# Designing a minibinder against the sugar 3,4-ketoisomerase QdtA cupin domain-containing protein from Bacteroidota

Target sequence: MENLPKIIQGGAHTDQRGTIKFVNDFDMKQVRRFYCIVHPDISTIRAWRAHKLEQRWFYVSKGVFKVKLICIDDWENPNPVLAQQTIVLNAAENQVLHIPVGYASGLQALEEDSEMIIFADSDITNAKNDDYLFPVNYFGEWEE

Starting binder: GRSARFKALEEEGKKALKELNKQVMKAKEKEIHATYRAAWALLKKGFKSEKDVEEFRKLLRKLRKLLKEEQ

Co-folded model of the target and the binder:
């Protein structure tokens, strides 16, 4: 299997009481923690956070996020001209984005008050030892 | 084709940029990151003439100046 990000597609069921959204193919056995990111407007850019050993799963619960992903080549001196993948996650699509180990991610809300839940397979102690941060413009200007 | 001299200068340039990486990672100024990327992009493309070597050297000098000024 390729070590590539992928979408895990879910669905929704709607009746007069409302909507149940689900992503049943998301295998949560490895998940050790989660947290929620809320961006009140579209001006905030949260980039770049990378994990050498941690997998992550991104789920947009409200609004829309643009997600940029970079596979890191050298953890001490990453090449600043690495290829980037861009994925748009919309709450209406009921999707989970799986991010394998070794990726840096950047986030920007495309709607006000967008919310994302991030699931991870490391506990908080191990996560602190596996947190790599790079400047927002290190891999190029964000919009490029 | 590239000459052996250009390949040696490319490797020398990569080493010089890697030595500056910690300072670049701590820097906040956008121009520092843009200059660092431009220097790496030139090395990735490869030197095809003395003009490329001179351009790289100018970028490296600019990067060092910007890093000193931010301190």
């Amino acid at each position: 299997m390729e070590n590539l990000p992928k979408i895990i597609q879910g669905g929704a069921h709607t009746d007069q009481r409302g909507t149940i959204k689900f992503v049943n193919d998301f295998d949560m056995k490895q998940v050790r923690r989660f947290y929620c990111i809320v961006h009140p407007d579209i001006s905030t850019i949260r980039a770049w956070r990378a994990h050498k050993l941690e997998q992550r799963w991104f789920y947009v619960s409200k609004g829309v996020f643009k997600v940029k992903l970079i596979c890191i080549d050298d953890w001490e001196n990453p090449n600043p001209v690495l290829a980037q993948q861009t994925i748009v996650l919309n709450a209406a699509e009921n999707q989970v984005l799986h991010i394998p180990v070794g990726y840096a991610s950047g986030l920007q809300a495309l709607e006000e008050d967008s919310e994302m839940i991030i699931f991870a397979d490391s506990d908080i102690t191990n996560a602190k030892n596996d947190d790599y941060l790079f400047p927002v413009n290190y891999f190029g200007e964000w919009e490029e | 084709g590239r000459s052996a001299r250009f390949k040696a200068l490319e490797e020398e340039g990569k080493k010089a940029l890697k030595e500056l990486n910690k300072q670049v990672m701590k820097a906040k100024e956008k121009e520092i990151h843009a200059t660092y990327r431009a220097a790496w992009a030139l090395l990735k493309k490869g030197f095809k003439s003395e003009k490329d070597v001179e351009e790289f050297r100018k970028l490296l000098r600019k990067l060092r100046k910007l890093l000193k000024e931010e301190q």

Every structure and outcome here is computed, and no affinity has been measured.

## The second helix and its neighbours

Step 1. The starting binder is our reference, the design to beat. Its Lys45 and Lys65 make no lasting target contact. Would aspartate in place of Lys45 and arginine in place of Lys65 compromise its hold?

Prediction: Unlikely; the hold stays about the same, and the reference stands. Neither new side chain engages the target, though binder Lys44 gains a hydrogen bond to target Val81's backbone.

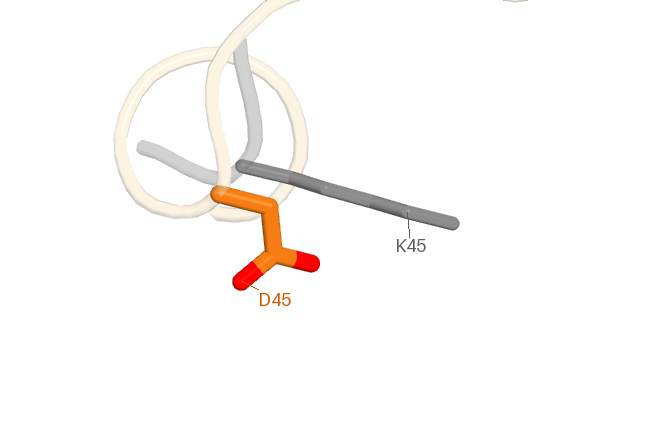
Aspartate in place of Lys45, with old side chains gray, new ones orange and target residues blue, though none is near enough to draw here. Each close-up shows one of several predicted models, with close polar atoms joined by dashes; the text goes by what most predictions agree on, which may be fewer bonds.

Step 2. Binder Lys30 touches target Asn137 and Glu141, His33 touches Pro135, Asn137 and Tyr138, and Arg37 lies against Pro80, Phe139 and Gly140 while hydrogen-bonding to Asn137's backbone. Would glutamine in place of Lys30, threonine in place of His33 and tyrosine in place of Arg37 hurt binding?

Prediction: Yes, badly. No reliable complex emerges, perhaps because three contacts with one target loop change at once.

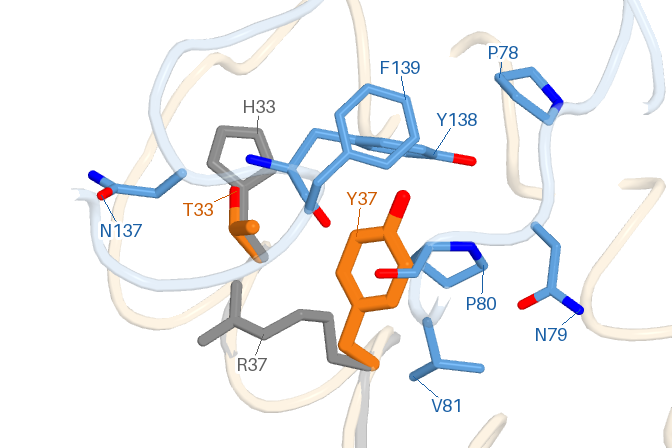
Tyrosine at 37 and threonine at 33, overlaid on the reference near target Pro80, Asn137 and Tyr138.

Step 3. Binder Met25 rests on target Pro78, Phe134 and Tyr138, Lys30 on Asn137 and Glu141, and Trp40 on Pro80. Does binding drop with phenylalanine in place of Met25, histidine in place of Lys30 and tyrosine in place of Trp40?

Prediction: Yes, steeply. Phe25 keeps the same partners, His30 hydrogen-bonds to Asn137, and Tyr40 touches Asn79 and Pro80. These contacts do not explain the loss.

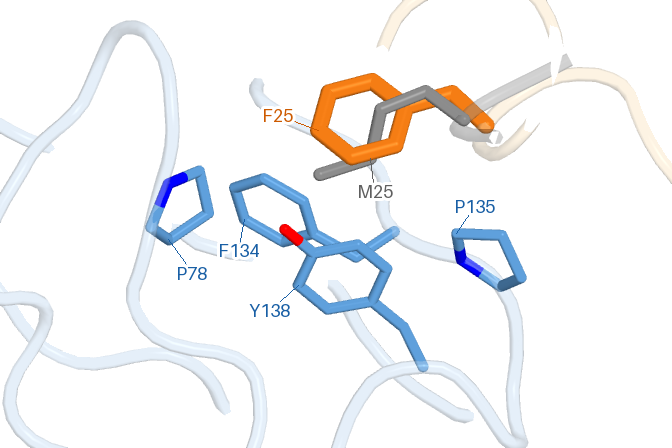
Phenylalanine at 25 beside target Pro78, Phe134 and Tyr138.

Step 4. Binder Arg2 is free of the target, while His33 meets its Pro135, Asn137 and Tyr138. Which way does binding move with glutamine in place of Arg2 and phenylalanine in place of His33?

Prediction: Upward, and this becomes the reference. Gln2 makes no contact, and Phe33 keeps all three partners. A less polar ring plausibly suits the proline and tyrosine better, although neither change is tested alone.

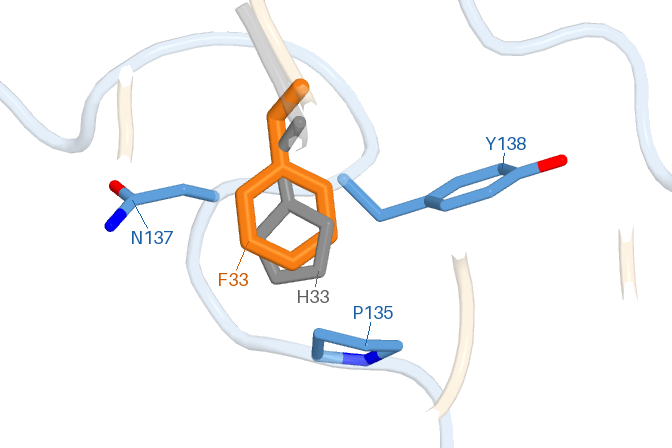
Phenylalanine at 33 against target Pro135, Asn137 and Tyr138.

Step 5. Binder Phe33 covers that same patch, and Lys44 hydrogen-bonds to target Val81's backbone. Would valine in place of Phe33 and serine in place of Lys44 hurt the grip?

Prediction: Yes, it weakens greatly. Val33 misses Pro135, Ser44 only grazes Asn79 and Val81, and binder Val24 leaves Tyr138. The shorter side chains probably cannot span the gap, despite a new salt bridge from binder Lys18 to target Asp74.

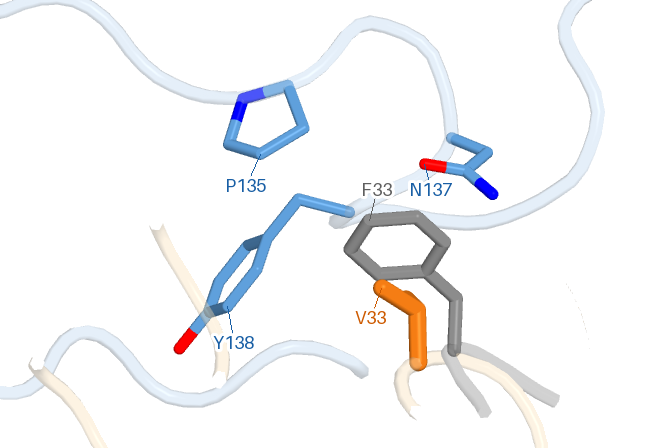
Valine at 33 near target Pro135, Asn137 and Tyr138.

Step 6. Binder Met25 and Phe33 share target Pro135 and Tyr138, while Lys44 reaches Val81. Would valine in place of Met25, tryptophan in place of Phe33 and phenylalanine in place of Lys44 compromise the hold?

Prediction: Yes, severely, leaving no trustworthy placement. Valine may underfill its site, or the larger rings may crowd theirs.

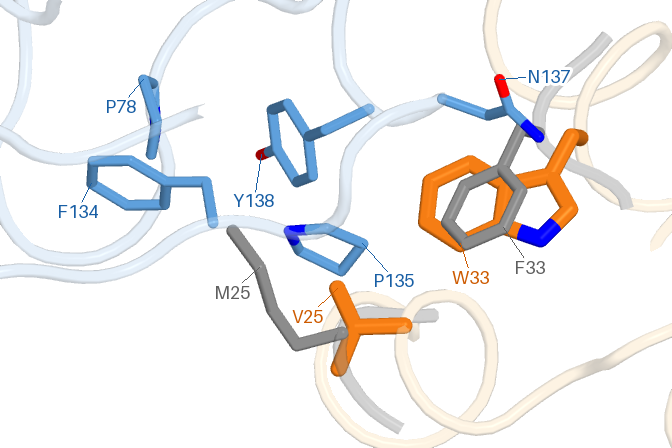
Tryptophan at 33 and valine at 25, with target Phe134, Pro135 and Tyr138.

Step 7. Binder Phe33 sits on target Pro135, Asn137 and Tyr138, Arg37 stretches across Pro80, Val81, Phe139 and Gly140, and Ala41 brushes Val81. Would proline in place of Phe33, lysine in place of Arg37 and isoleucine in place of Ala41 hurt how the binder sticks?

Prediction: Yes, greatly, and its position becomes uncertain. Proline tends to disrupt helices, and lysine lacks arginine's flat, hydrogen-bonding tip; either could contribute.

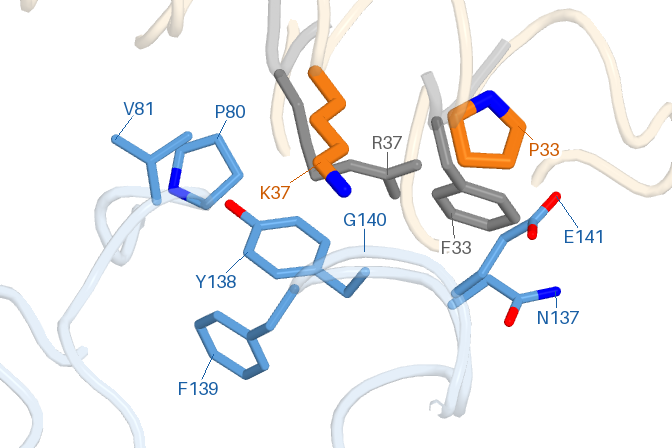
Lysine at 37 and proline at 33, with target Pro80, Asn137 and Tyr138.

## Position 36 and the binder's loops

Step 8. Binder Tyr36 hydrogen-bonds to target Asn77 and leans on Pro80 and Tyr138; Gly1 and Glu29 have no stable partners. Does binding drop with asparagine in place of both Gly1 and Glu29, and arginine in place of Tyr36?

Prediction: Yes, it goes down. The asparagines stay clear, and Arg36 hydrogen-bonds to Asn77 and Tyr138, but binder Met25 loses Pro135 and Arg37 loses Phe139. A long, charged side chain here may disturb nearby packing.

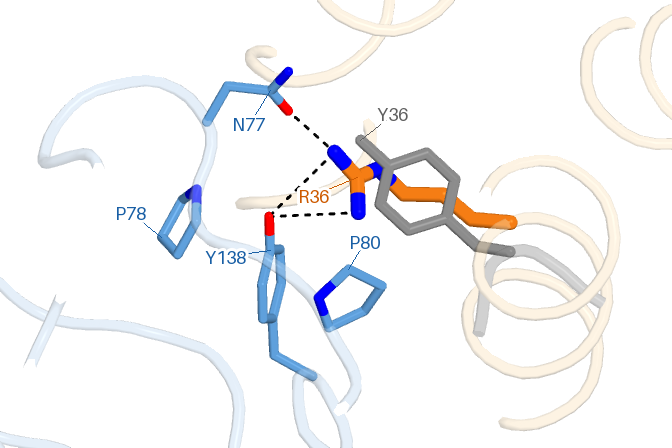
Arginine at 36 among target Asn77, Pro80 and Tyr138.

Step 9. Binder Tyr36 still contacts target Asn77, Pro80 and Tyr138, while Lys28 and Gly46 sit away from the interface. Which way does binding move with glutamate in place of Lys28, asparagine in place of Tyr36 and lysine in place of Gly46?

Prediction: Upward, giving a new reference with all three changes. Asn36 only skims Pro80 and Tyr138, and the loop residues remain unengaged. The contacts do not explain the gain, but the ring at 36 appears dispensable.

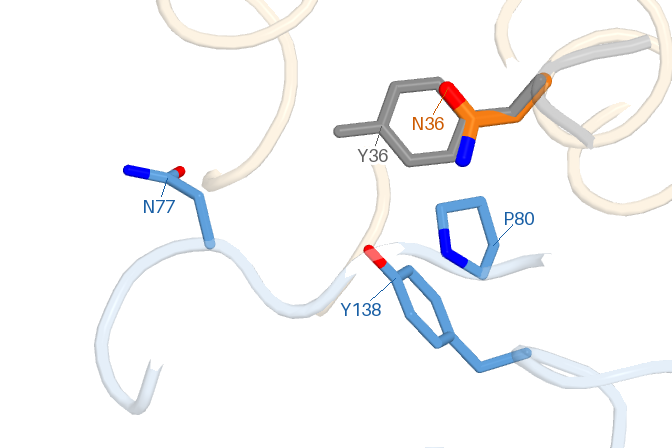
Asparagine at 36 near target Asn77, Pro80 and Tyr138.

## Along the helices

Step 10. Binder Lys18 rests on target Asn77, and Lys30 now just grazes Asn137 and Glu141. Would arginine in place of Lys18 and aspartate in place of Lys30 hurt the grip?

Prediction: Yes, it weakens. Arg18 keeps its partner. Asp30 hydrogen-bonds to Asn137 but brings negative charge close to Glu141, a possible source of repulsion.

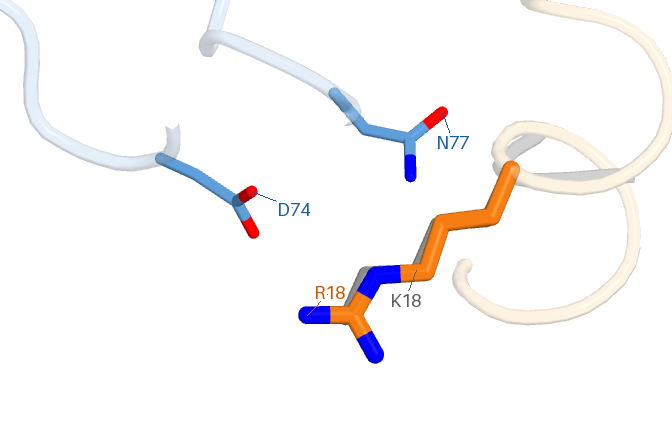
Arginine at 18 beside target Asp74 and Asn77.

Step 11. Binder Glu19, Arg61 and Arg64 have no persistent target contacts. Would alanine in place of both Glu19 and Arg61, with lysine in place of Arg64, compromise the hold?

Prediction: Unlikely; it barely shifts, and the reference stays. The replacements also lie outside the interface, which probably explains the tolerance.

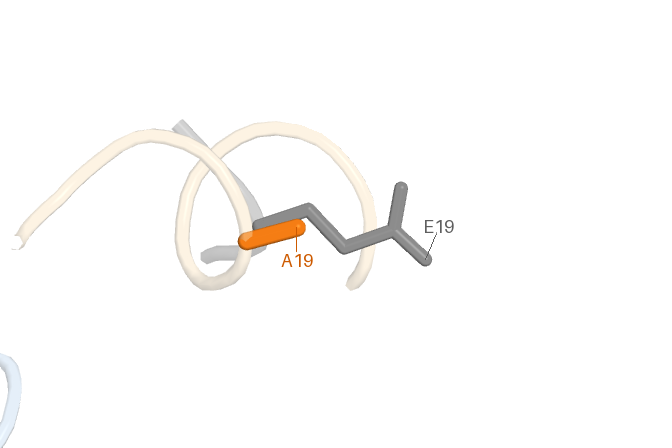
Alanine at 19, with no target residue near enough to draw.

Step 12. Binder Lys30, Phe33 and Arg37 line the target stretch from Pro135 to Glu141. Would leucine in place of Lys30, valine in place of Phe33 and tyrosine in place of Arg37 hurt binding?

Prediction: Yes, heavily, with no dependable binding arrangement. As in step 2, a small branched residue at 33 accompanies tyrosine at 37, so their effects cannot be separated.

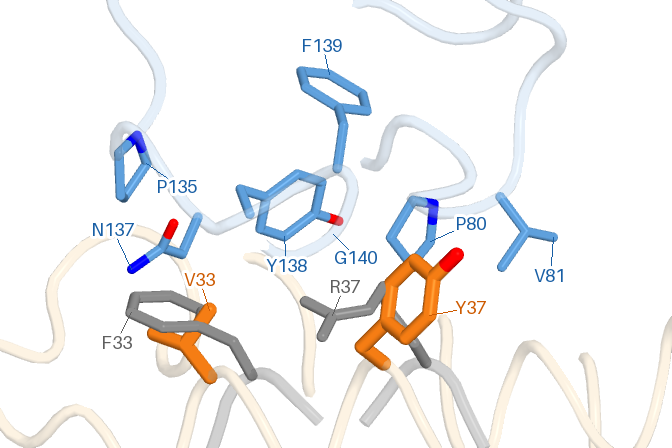
Tyrosine at 37 and valine at 33, with target Pro80, Pro135 and Tyr138.

Step 13. Binder Asn21 hydrogen-bonds to target Asn77 and Tyr138, Asn36 skims Pro80 and Tyr138, and Leu42 makes no contact. Does binding drop with glutamate in place of Asn21, tyrosine in place of Asn36 and methionine in place of Leu42?

Prediction: Yes, sharply, and no convincing complex forms. Earlier references accommodate Tyr36, so suspicion falls on Glu21, which may be too long for asparagine's hydrogen bonds.

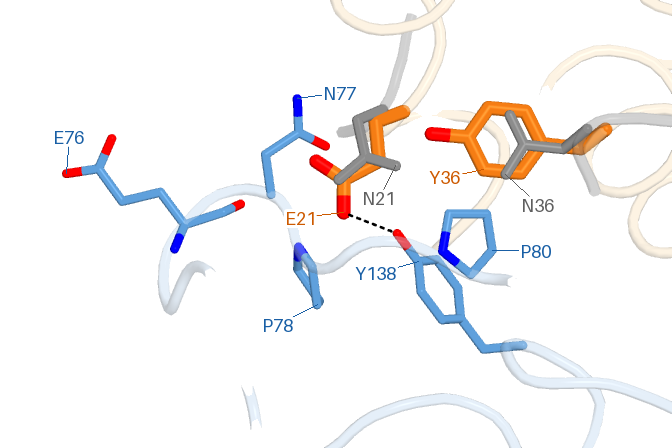
Glutamate at 21 and tyrosine at 36, with target Asn77, Pro80 and Tyr138.

Step 14. Binder Lys44 now only brushes target Val81; Lys45 and Arg61 have no partners. Which way does binding move with glutamine in place of Lys44, aspartate in place of Lys45 and alanine in place of Arg61?

Prediction: Upward, and all three enter the reference. Gln44 hydrogen-bonds to Asn79, while binder Arg37 moves its backbone hydrogen bond from Asn137 to Pro80. Asp45 and Ala61 make no contact and appeared in neutral steps, so the new amide pairing is the likeliest cause.

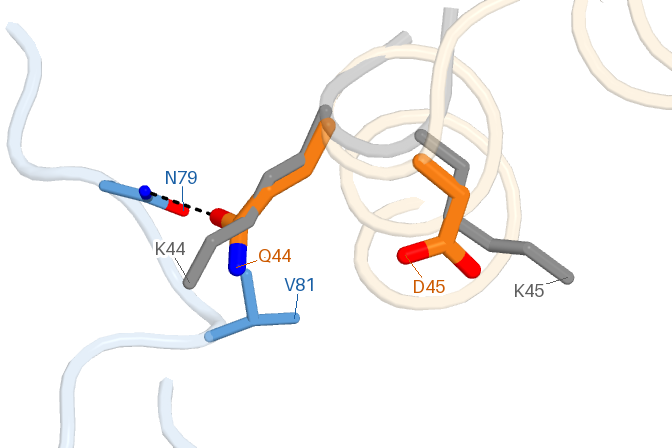
Glutamine at 44 and aspartate at 45, with target Asn79 and Val81.

Step 15. Binder Val24 touches target Tyr138, Met25 nestles among Pro78, Phe134, Pro135 and Tyr138, and Ala41 grazes Val81. Would leucine in place of Val24, phenylalanine in place of Met25 and glutamate in place of Ala41 hurt the grip?

Prediction: Yes, it weakens. Leu24 and Phe25 keep their partners and Glu41 presses on Val81, but binder Arg37 loses Phe139 and returns its hydrogen bond to Asn137. The added bulk may shift the fit.

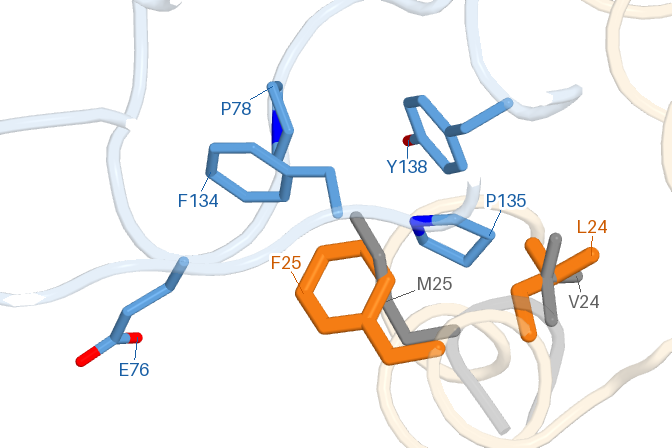
Phenylalanine at 25 and leucine at 24, near target Pro78, Phe134 and Tyr138.

Step 16. Binder Asn21 bridges target Asn77 and Tyr138, Met25 fills the patch around Phe134, and Lys30 skims Asn137 and Glu141. Would aspartate in place of Asn21, glutamine in place of Met25 and histidine in place of Lys30 compromise the hold?

Prediction: Yes, it likely loosens. Asp21 keeps both hydrogen bonds, and His30 bonds to Asn137 and Glu141. Gln25 bonds to Glu76's backbone but loses Pro78 and Pro135, suggesting that polar contacts do not make up for nonpolar packing here.

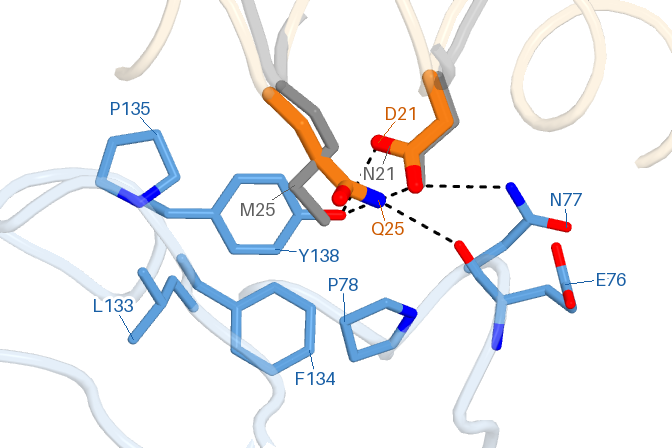
Glutamine at 25 and aspartate at 21, with target Glu76, Asn77, Phe134 and Tyr138.

## The whole interface

The best design combines steps 4, 9 and 14, and is predicted to bind far better than the start, with a confidently modelled interface.

Final binder: GQSARFKALEEEGKKALKELNKQVMKAEEKEIFATNRAAWALLQDKFKSEKDVEEFRKLLAKLRKLLKEEQ

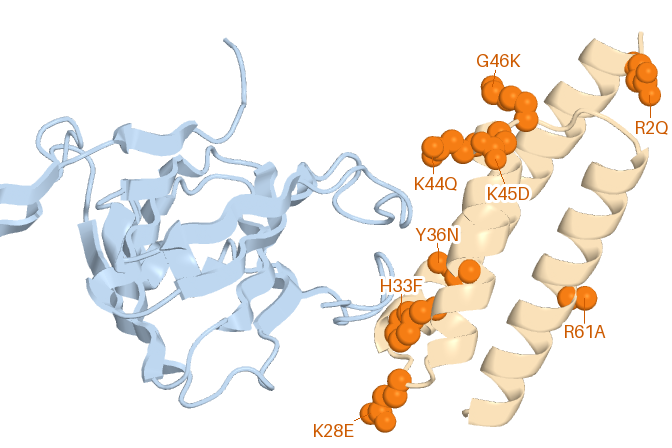
The final complex, target pale blue and binder pale orange, with changed side chains as orange spheres.

The predictions favor surrounding target Tyr138 with a short amide at binder position 21, valine at 24, flexible, nonpolar methionine at 25 and phenylalanine at 33, the latter two also covering Pro135. Around target Asn79 and Pro80, they favor arginine at 37, tryptophan at 40 and glutamine at 44. Binder Lys18 rests on target Asn77, and a small asparagine suffices at 36.

They disfavor designs that shrink or enlarge Phe33, replace Asn21, Met25 or Arg37, or put an acid at 30 near target Glu141. Because changes always came in groups, these preferences are inferences, and extra hydrogen bonds alone do not ensure better predicted binding.